A phenylalanine in a loop, next to a largely helical surface, is the landmark of this site on a putative toxin-antitoxin system toxin component of the PIN family. The binder is a nanobody. All structures and binding effects here are predictions from computer models, not measurements.

Target sequence: MKIVLDTNVLVSAFISKQGQPAAVLDLAVTFPEIELILSQPILDEFKGVISRREVRERFGYSTKRIDQFVTTIRDASTTVEVKSDFKVIKEDPKDNFIVNTAVDGEAEFLISGDRHLRRLKRFKKVRIVSPRTMLGIIGDRFQELVISKDLE

Starting nanobody: QVQLQESGGGLVQAGGSLRLSCAASERSVSRGVVGWFRQGPGKEREFAAAIIEKGDITYYADSVKGRFTISRDNDKNTVYLQMNSLKPDDTAVYYCAALKSLLYGNPTEPEDYDYWGQGTQVTVSS

Computed backbone of the complex, before any changes:
């Protein structure tokens, strides 16, 4: 199963280990049945968000934690070069690299909390789902991977 | 509940070998991040080895590198610690532990592990 997480899902997973974004990312970095697709633009936007002083001060994490998290997701992922230039998202055109990463990485799923992306439901072969929906799909396909507590 | 059960401890002469086993009650736990820790008499619990299936990643404490090998058998939901060239200083209770997520935990830090076994005694005689 090939998946892409949008930047906000990655940020949410970094900030809060108790949420559904974190649960999806944990499965993706732990189990080989789930292939996390990344691109340099996704990593750069993620680092840009979590490196802001206002965000760091609000949530109280160090640059060492940022580096460890980035290293973990990079080591557990397949990095793709984004060659596609589809202009799917009009409201936030800078986020088109997320959809293009999913297409070029041949992802089955793009995990997003963004209403604009989720309203599309699908682009080409890529299904756009919430973190909650993704946990349900993983639980149904790979029942032994999801601990009963996480499905609640 | 998630349960971890250690086995394979015992008495062995210096220079000998033992294989410890850690059986998990859930496959997702045995296939996740599994670590071995040890606590000698009057000492703090310390890291020995850890294994991560994704990426075939293993970690070893300097004190056990080249002598200990961590491995996994997915068919049995079991992680092994092969201990060779054992020394009296290796005498300890050995604990199996599981870490739910690398994202928030360091596999070498015992405080970061979510699940713990009951321990198995290893005694190395001179």

Numbering runs sequentially along each chain, not by an antibody scheme. Each round swaps nanobody residues in the incumbent, the best design so far.

## Round 1: position 31

In CDR1, Arg31 lies against target Phe31 and forms a salt bridge with target Glu33. What does Arg31 to Leu do?

Result: The swap is predicted to improve binding and is kept. Leu31 only grazes target Phe31, but the nanobody repositions, and its Ser30 gains a backbone hydrogen bond to target Ser148. The benefit may come from this new seating.

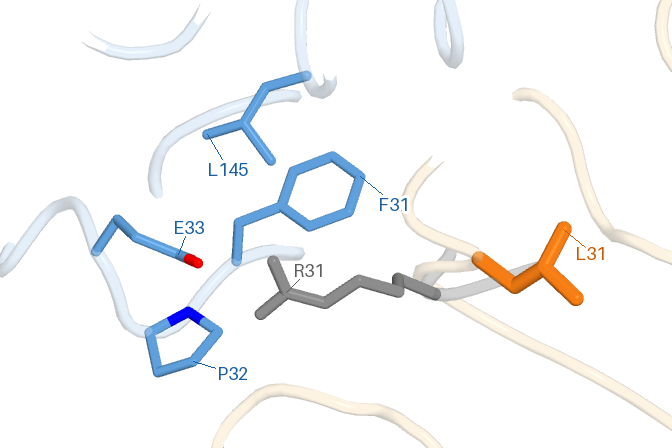
Arg31 to Leu near target Phe31 and Glu33, with the old side chain gray, the new one orange and target residues blue. These views use one predicted model apiece and draw its polar contacts as dashes; a bond that most other predictions lack is treated as absent in the text.

## Round 2: position 102

Leu102 in CDR3 touches target Val29 and Thr72 and makes a backbone hydrogen bond to target Asp26. How does Leu102 to Trp fare?

Result: It ranks lower. The indole reaches target Ala76, but binder positions 102 and 103 both lose their backbone bonds to Asp26, which may outweigh the added contact here.

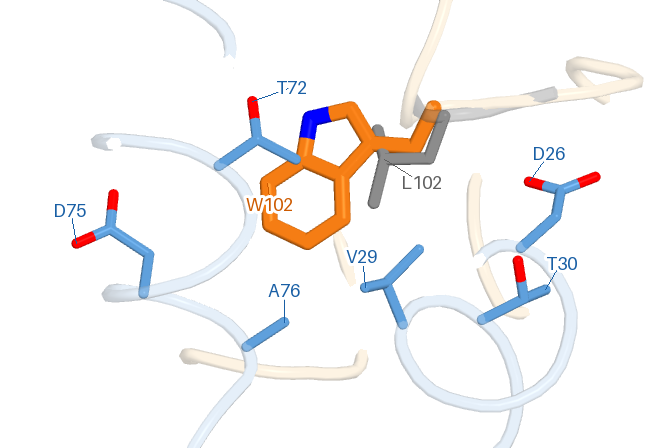
Leu102 to Trp, with target Val29, Thr72 and Ala76.

## Round 3: positions 54 and 102

Lys54 in CDR2 hydrogen-bonds to the backbone of target Ala28, Ile34 and Ala76, while Leu102 rests on target Val29 and Thr72. What follows from Lys54 to Ile with Leu102 to Val?

Result: The pair scores far below the incumbent, and no reliable complex emerges. Isoleucine cannot replace the lysine amine's hydrogen bonds, a plausible cause, though the valine may contribute.

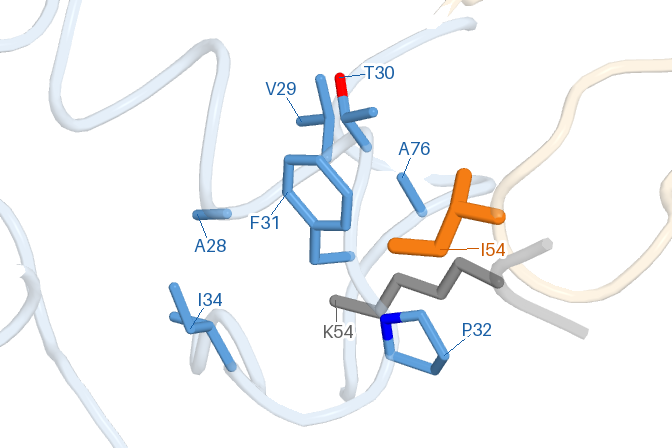
Lys54 to Ile, with target Ala28, Ile34 and Ala76.

## Round 4: position 53

Glu53 in CDR2 touches target Phe31 and Pro32, close to the like charge of target Glu33. What happens with Glu53 to Tyr?

Result: The design underperforms in silico. Tyr53 keeps both contacts and removes the repulsion, but binder Lys54 loses its backbone bond to target Thr30 and its contact with Phe31. In this setting the ring may unsettle its neighbor.

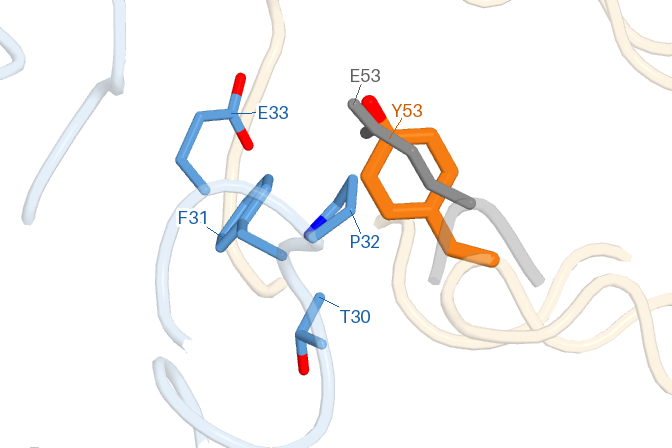
Glu53 to Tyr, with target Phe31, Pro32 and Glu33.

## Round 5: positions 103 and 115

In CDR3, Leu103 nestles among target Leu25, Asp26, Val29 and Phe69, and Tyr115 brushes target Asp150. How do Leu103 to Phe and Tyr115 to Phe compare?

Result: Together they are predicted to impair binding greatly. Phe103 reaches target Thr72 and Ile73, but the nanobody moves, losing backbone bonds to target Asp26, and Phe115 has no lasting contact. The ring at 103 may be too bulky, though neither swap is isolated.

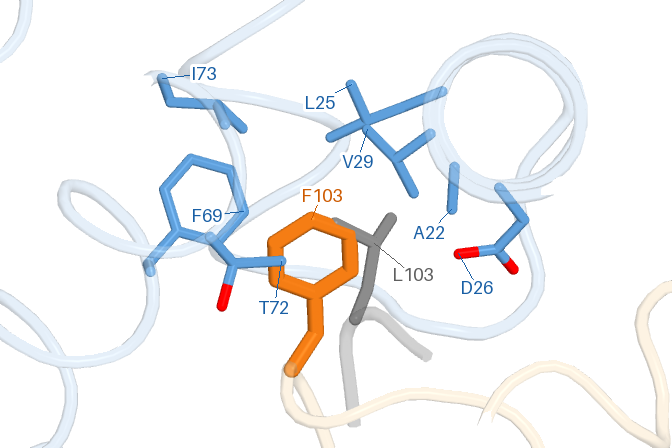
Leu103 to Phe, with target Leu25, Val29, Phe69 and Ile73.

## Round 6: position 59

Tyr59 in CDR2 has no consistent contact with the target. Does Tyr59 to Arg matter?

Result: The design is less likely to bind, by the model. Arg59 finds no partner either, and binder Glu53 loses touch with target Phe31. The contacts offer little explanation.

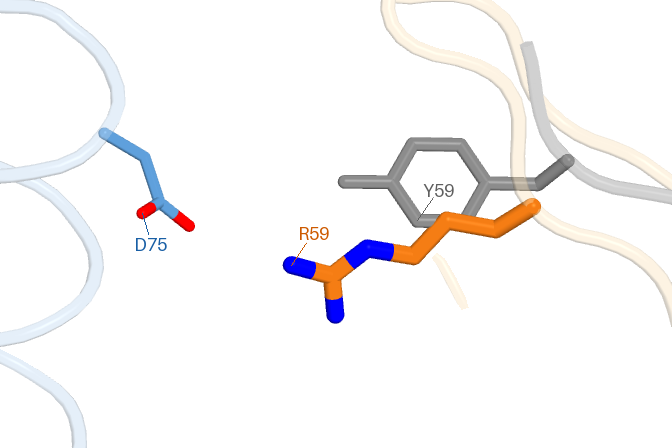
Tyr59 to Arg, with target Asp75.

## Round 7: position 99

Leu99 in CDR3 only skims target Lys149. What is the effect of Leu99 to Ser?

Result: It ranks far lower. Ser99 makes no stable contact, the nanobody reorients, and its Lys100 and Leu102 lose backbone bonds to target Lys149 and Asp26. The leucine probably supports the loop's shape.

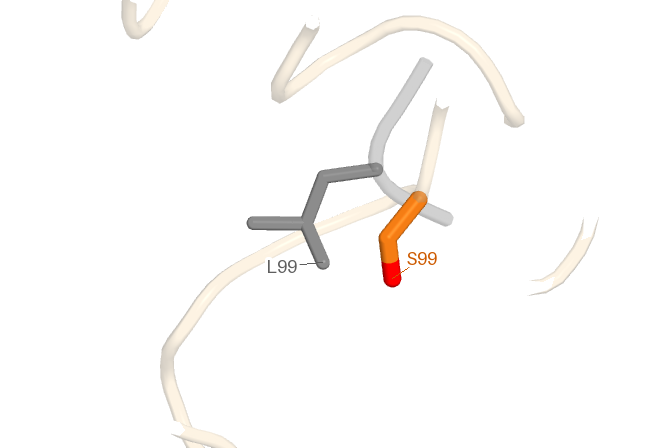
Leu99 to Ser, with no target residue near enough to draw.

## Round 8: positions 53 and 102

Glu53 still meets target Phe31 and Pro32, and Leu102 meets target Val29 and Thr72. What if Glu53 to Tyr and Leu102 to Trp come together?

Result: The pair outperforms the incumbent in silico and is carried forward. In an altered pose, Tyr53 covers Phe31 and Pro32, while Trp102 lies across target Thr72, Asp75 and Ala76. Each swap ranks lower alone, so the rings seem to need a seating they reach only together.

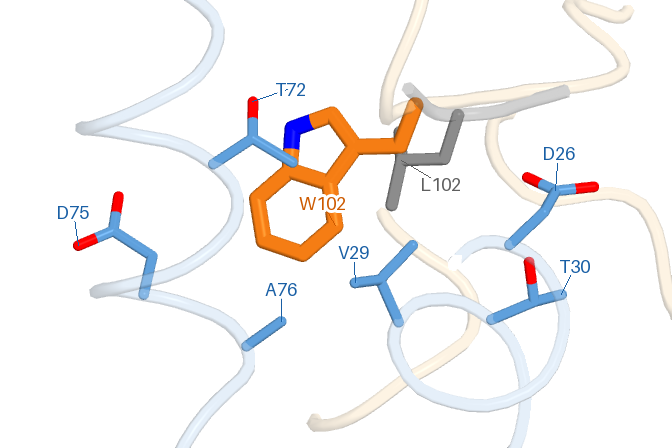
Leu102 to Trp, with target Thr72, Asp75 and Ala76.

## Round 9: positions 32 and 102

Gly32 in CDR1 just reaches target Thr30, and Trp102 spans target Thr72, Asp75 and Ala76. Where do Gly32 to Ile and Trp102 to Pro lead?

Result: The ranking is about level, so the incumbent stays. Ile32 presses on Thr30, while Pro102 contacts only Thr72, with a backbone hydrogen bond. Gains may offset the lost indole surface.

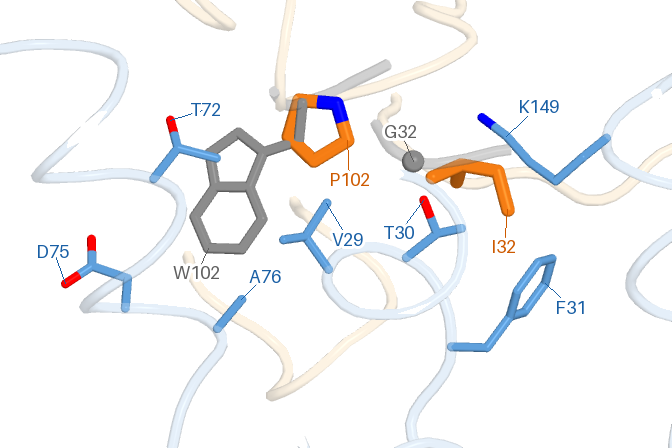
Trp102 to Pro and Gly32 to Ile, with target Thr30, Thr72 and Ala76.

## Round 10: positions 103 and 104

Leu103 sits against target Leu25, Asp26 and Phe69. Tyr104 touches target Lys17 and Ala22 and hydrogen-bonds to the backbone of target Ala13. How do Leu103 to Phe and Tyr104 to Arg fare?

Result: They score far below the incumbent. Arg104 keeps the Ala13 bond and adds a salt bridge to Asp26, but Phe103 leaves Asp26 and the nanobody is displaced. Bulk at 103 is again a suspect.

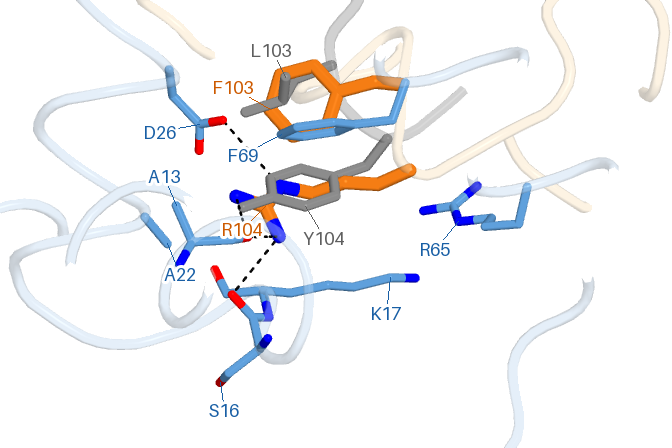
Leu103 to Phe and Tyr104 to Arg, with target Ala13, Asp26 and Phe69.

## Round 11: positions 30 and 59

Ser30 in CDR1 contacts target Phe31, and Tyr59 now grazes target Asp75. What comes of Ser30 to Leu with Tyr59 to Arg?

Result: This design is more likely to bind, by the model, and becomes the incumbent. Arg59 forms a salt bridge with Asp75. Leu30 has no steady partner, but binder Leu31 settles against target Phe31 and Ser148. Unlike in round 6, the arginine reaches an opposite charge, which may help, although credit cannot be divided between the swaps.

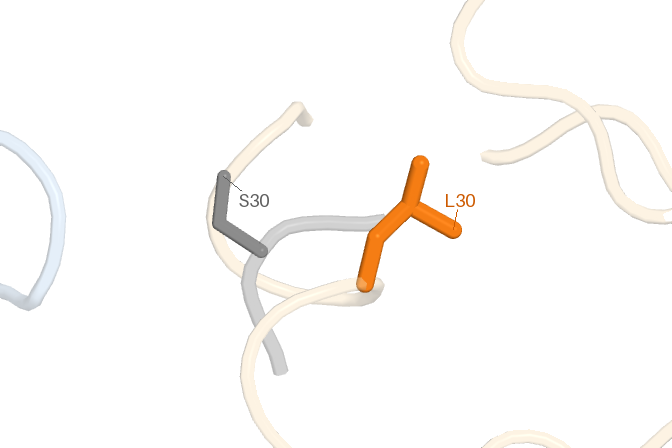
Ser30 to Leu, with the old binder overlaid on the new pose and no target residue near enough to draw.

## Round 12: positions 103 and 104

Leu103 contacts target Leu25, Asp26 and Phe69, with a backbone bond to target Gln68, and Tyr104 leans on target Lys17. What about Leu103 to Gly with Tyr104 to Asp?

Result: The swaps are predicted to impair binding severely, and the model cannot place the nanobody with confidence. Glycine removes the hydrophobic side chain, and aspartate may be repelled by Asp26. Either could be responsible.

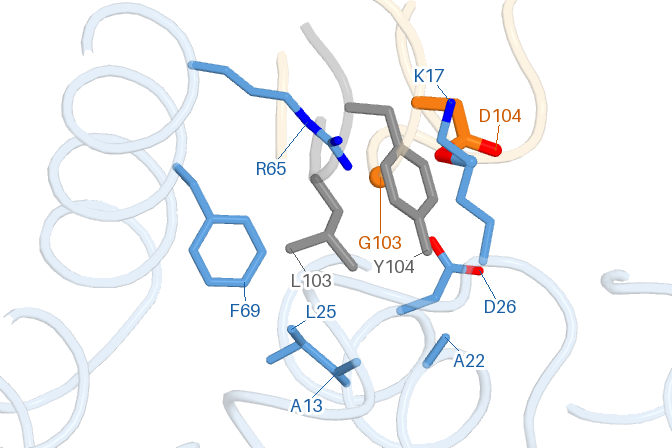
Leu103 to Gly and Tyr104 to Asp, with target Lys17, Leu25, Asp26 and Phe69.

## Round 13: positions 103 and 104

With Leu103 still beside target Leu25 and Phe69, and Tyr104 on target Lys17, how do Leu103 to Phe and Tyr104 to Trp compare?

Result: The design underperforms by a wide margin in silico. Phe103 adds target Ala22, and Trp104 adds target Ser16 and Arg65, but binder Trp102 loses a backbone bond to target Thr72. The large rings may crowd the loop.

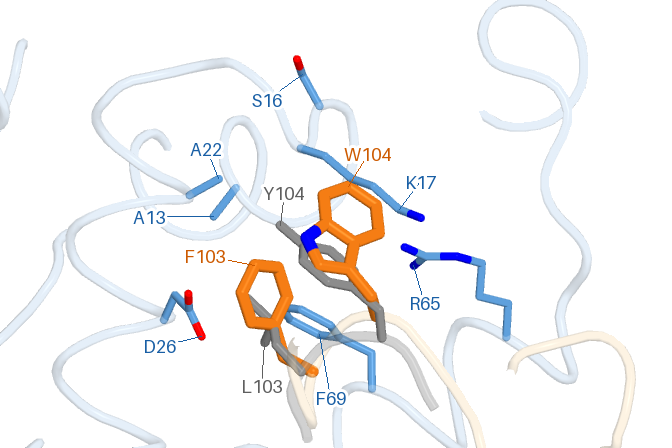
Leu103 to Phe and Tyr104 to Trp, with target Ser16, Ala22, Arg65 and Phe69.

## Round 14: positions 53 and 101

Tyr53 rests on target Thr30 and Phe31, and Ser101 hydrogen-bonds to target Asp26. What do Tyr53 to Phe and Ser101 to Thr change?

Result: The pair ranks lower. Both new residues keep those contacts, yet binder Lys54 loses target Ala76 and binder Leu103 loses its bond to target Gln68. Small displacements may matter, but the cause is unclear.

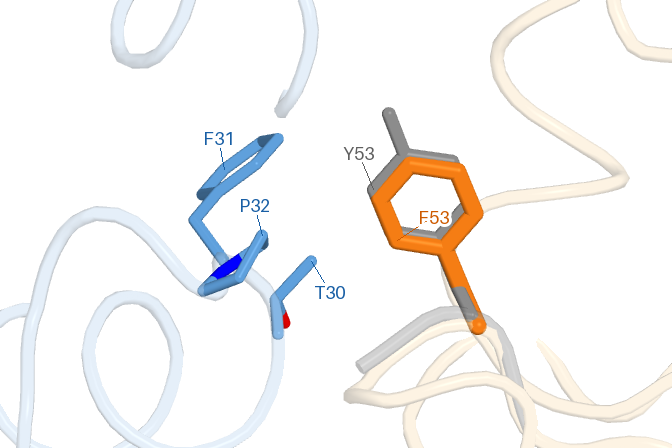
Tyr53 to Phe, with target Thr30 and Phe31.

## Round 15: positions 102 and 105

Trp102 covers target Thr72, Asp75 and Ala76, and Gly105 makes a backbone hydrogen bond to target Gln68. What follows from Trp102 to Met with Gly105 to Val?

Result: The design is much less likely to bind, by the model, and has no dependable pose. Since round 9 tolerates losing the indole, suspicion leans toward valine, which may not fit glycine's backbone shape. That remains an inference.

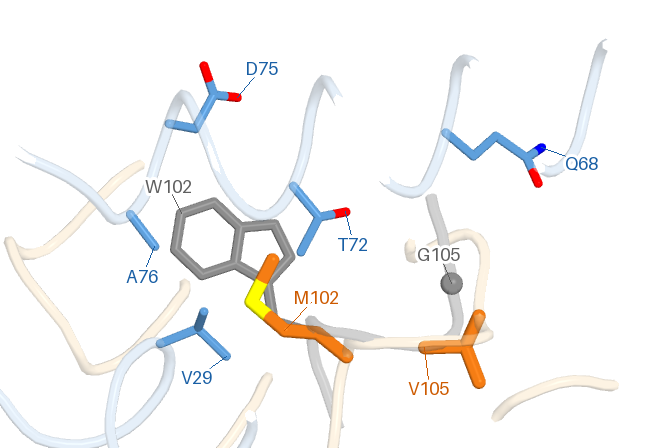
Trp102 to Met and Gly105 to Val, with target Gln68, Thr72 and Ala76.

## Round 16: position 104

Tyr104 lies along target Lys17. How does Tyr104 to Ser fare?

Result: It scores about even with the incumbent, which stays. Ser104 only brushes target Gln68, while binder Leu103 gains a backbone bond to target Arg65. The ring seems dispensable, which points toward position 103 in rounds 10, 12 and 13 without proving it.

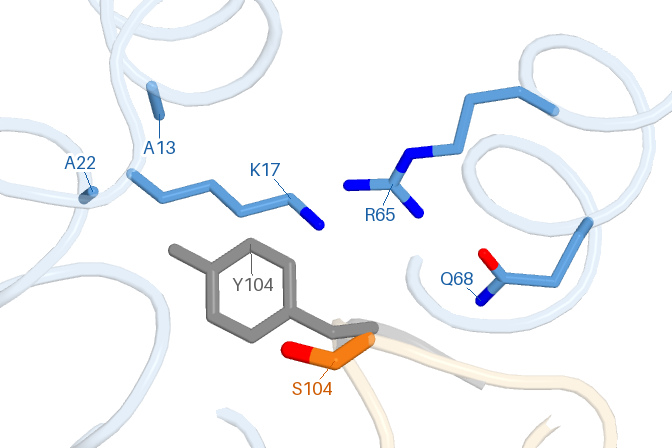
Tyr104 to Ser, with target Lys17, Arg65 and Gln68.

## What the target wants

The best design comes from round 11 and carries Leu30, Leu31, Tyr53, Arg59 and Trp102. It ranks far above the start, with a confidently predicted interface.

Final nanobody: QVQLQESGGGLVQAGGSLRLSCAASERSVLLGVVGWFRQGPGKEREFAAAIIYKGDITRYADSVKGRFTISRDNDKNTVYLQMNSLKPDDTAVYYCAALKSWLYGNPTEPEDYDYWGQGTQVTVSS

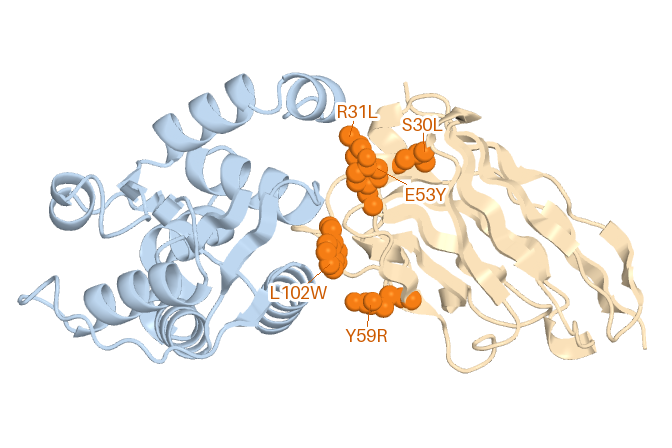
The final complex, with the target pale blue, the binder pale orange and changed side chains as orange spheres.

The predictions favor Leu31 and Tyr53 of the binder around target Phe31, with Tyr53 arriving together with Trp102, which lies over target Thr72 and Ala76. They favor keeping Lys54 to donate hydrogen bonds to the target backbone, and Arg59 where it can reach target Asp75.

In CDR3, the favored pattern is a hydrophobic Leu99 as likely loop support, Ser101 bonded to target Asp26, a medium-sized aliphatic Leu103 against target Leu25 and Phe69, and Gly105 beside target Gln68. Position 104 tolerates a small side chain.

The predictions argue against serine at 99 and, on the evidence of paired swaps only, against isoleucine at 54, phenylalanine or glycine at 103, and valine at 105. Extra contacts often fail to pay when backbone hydrogen bonds are lost.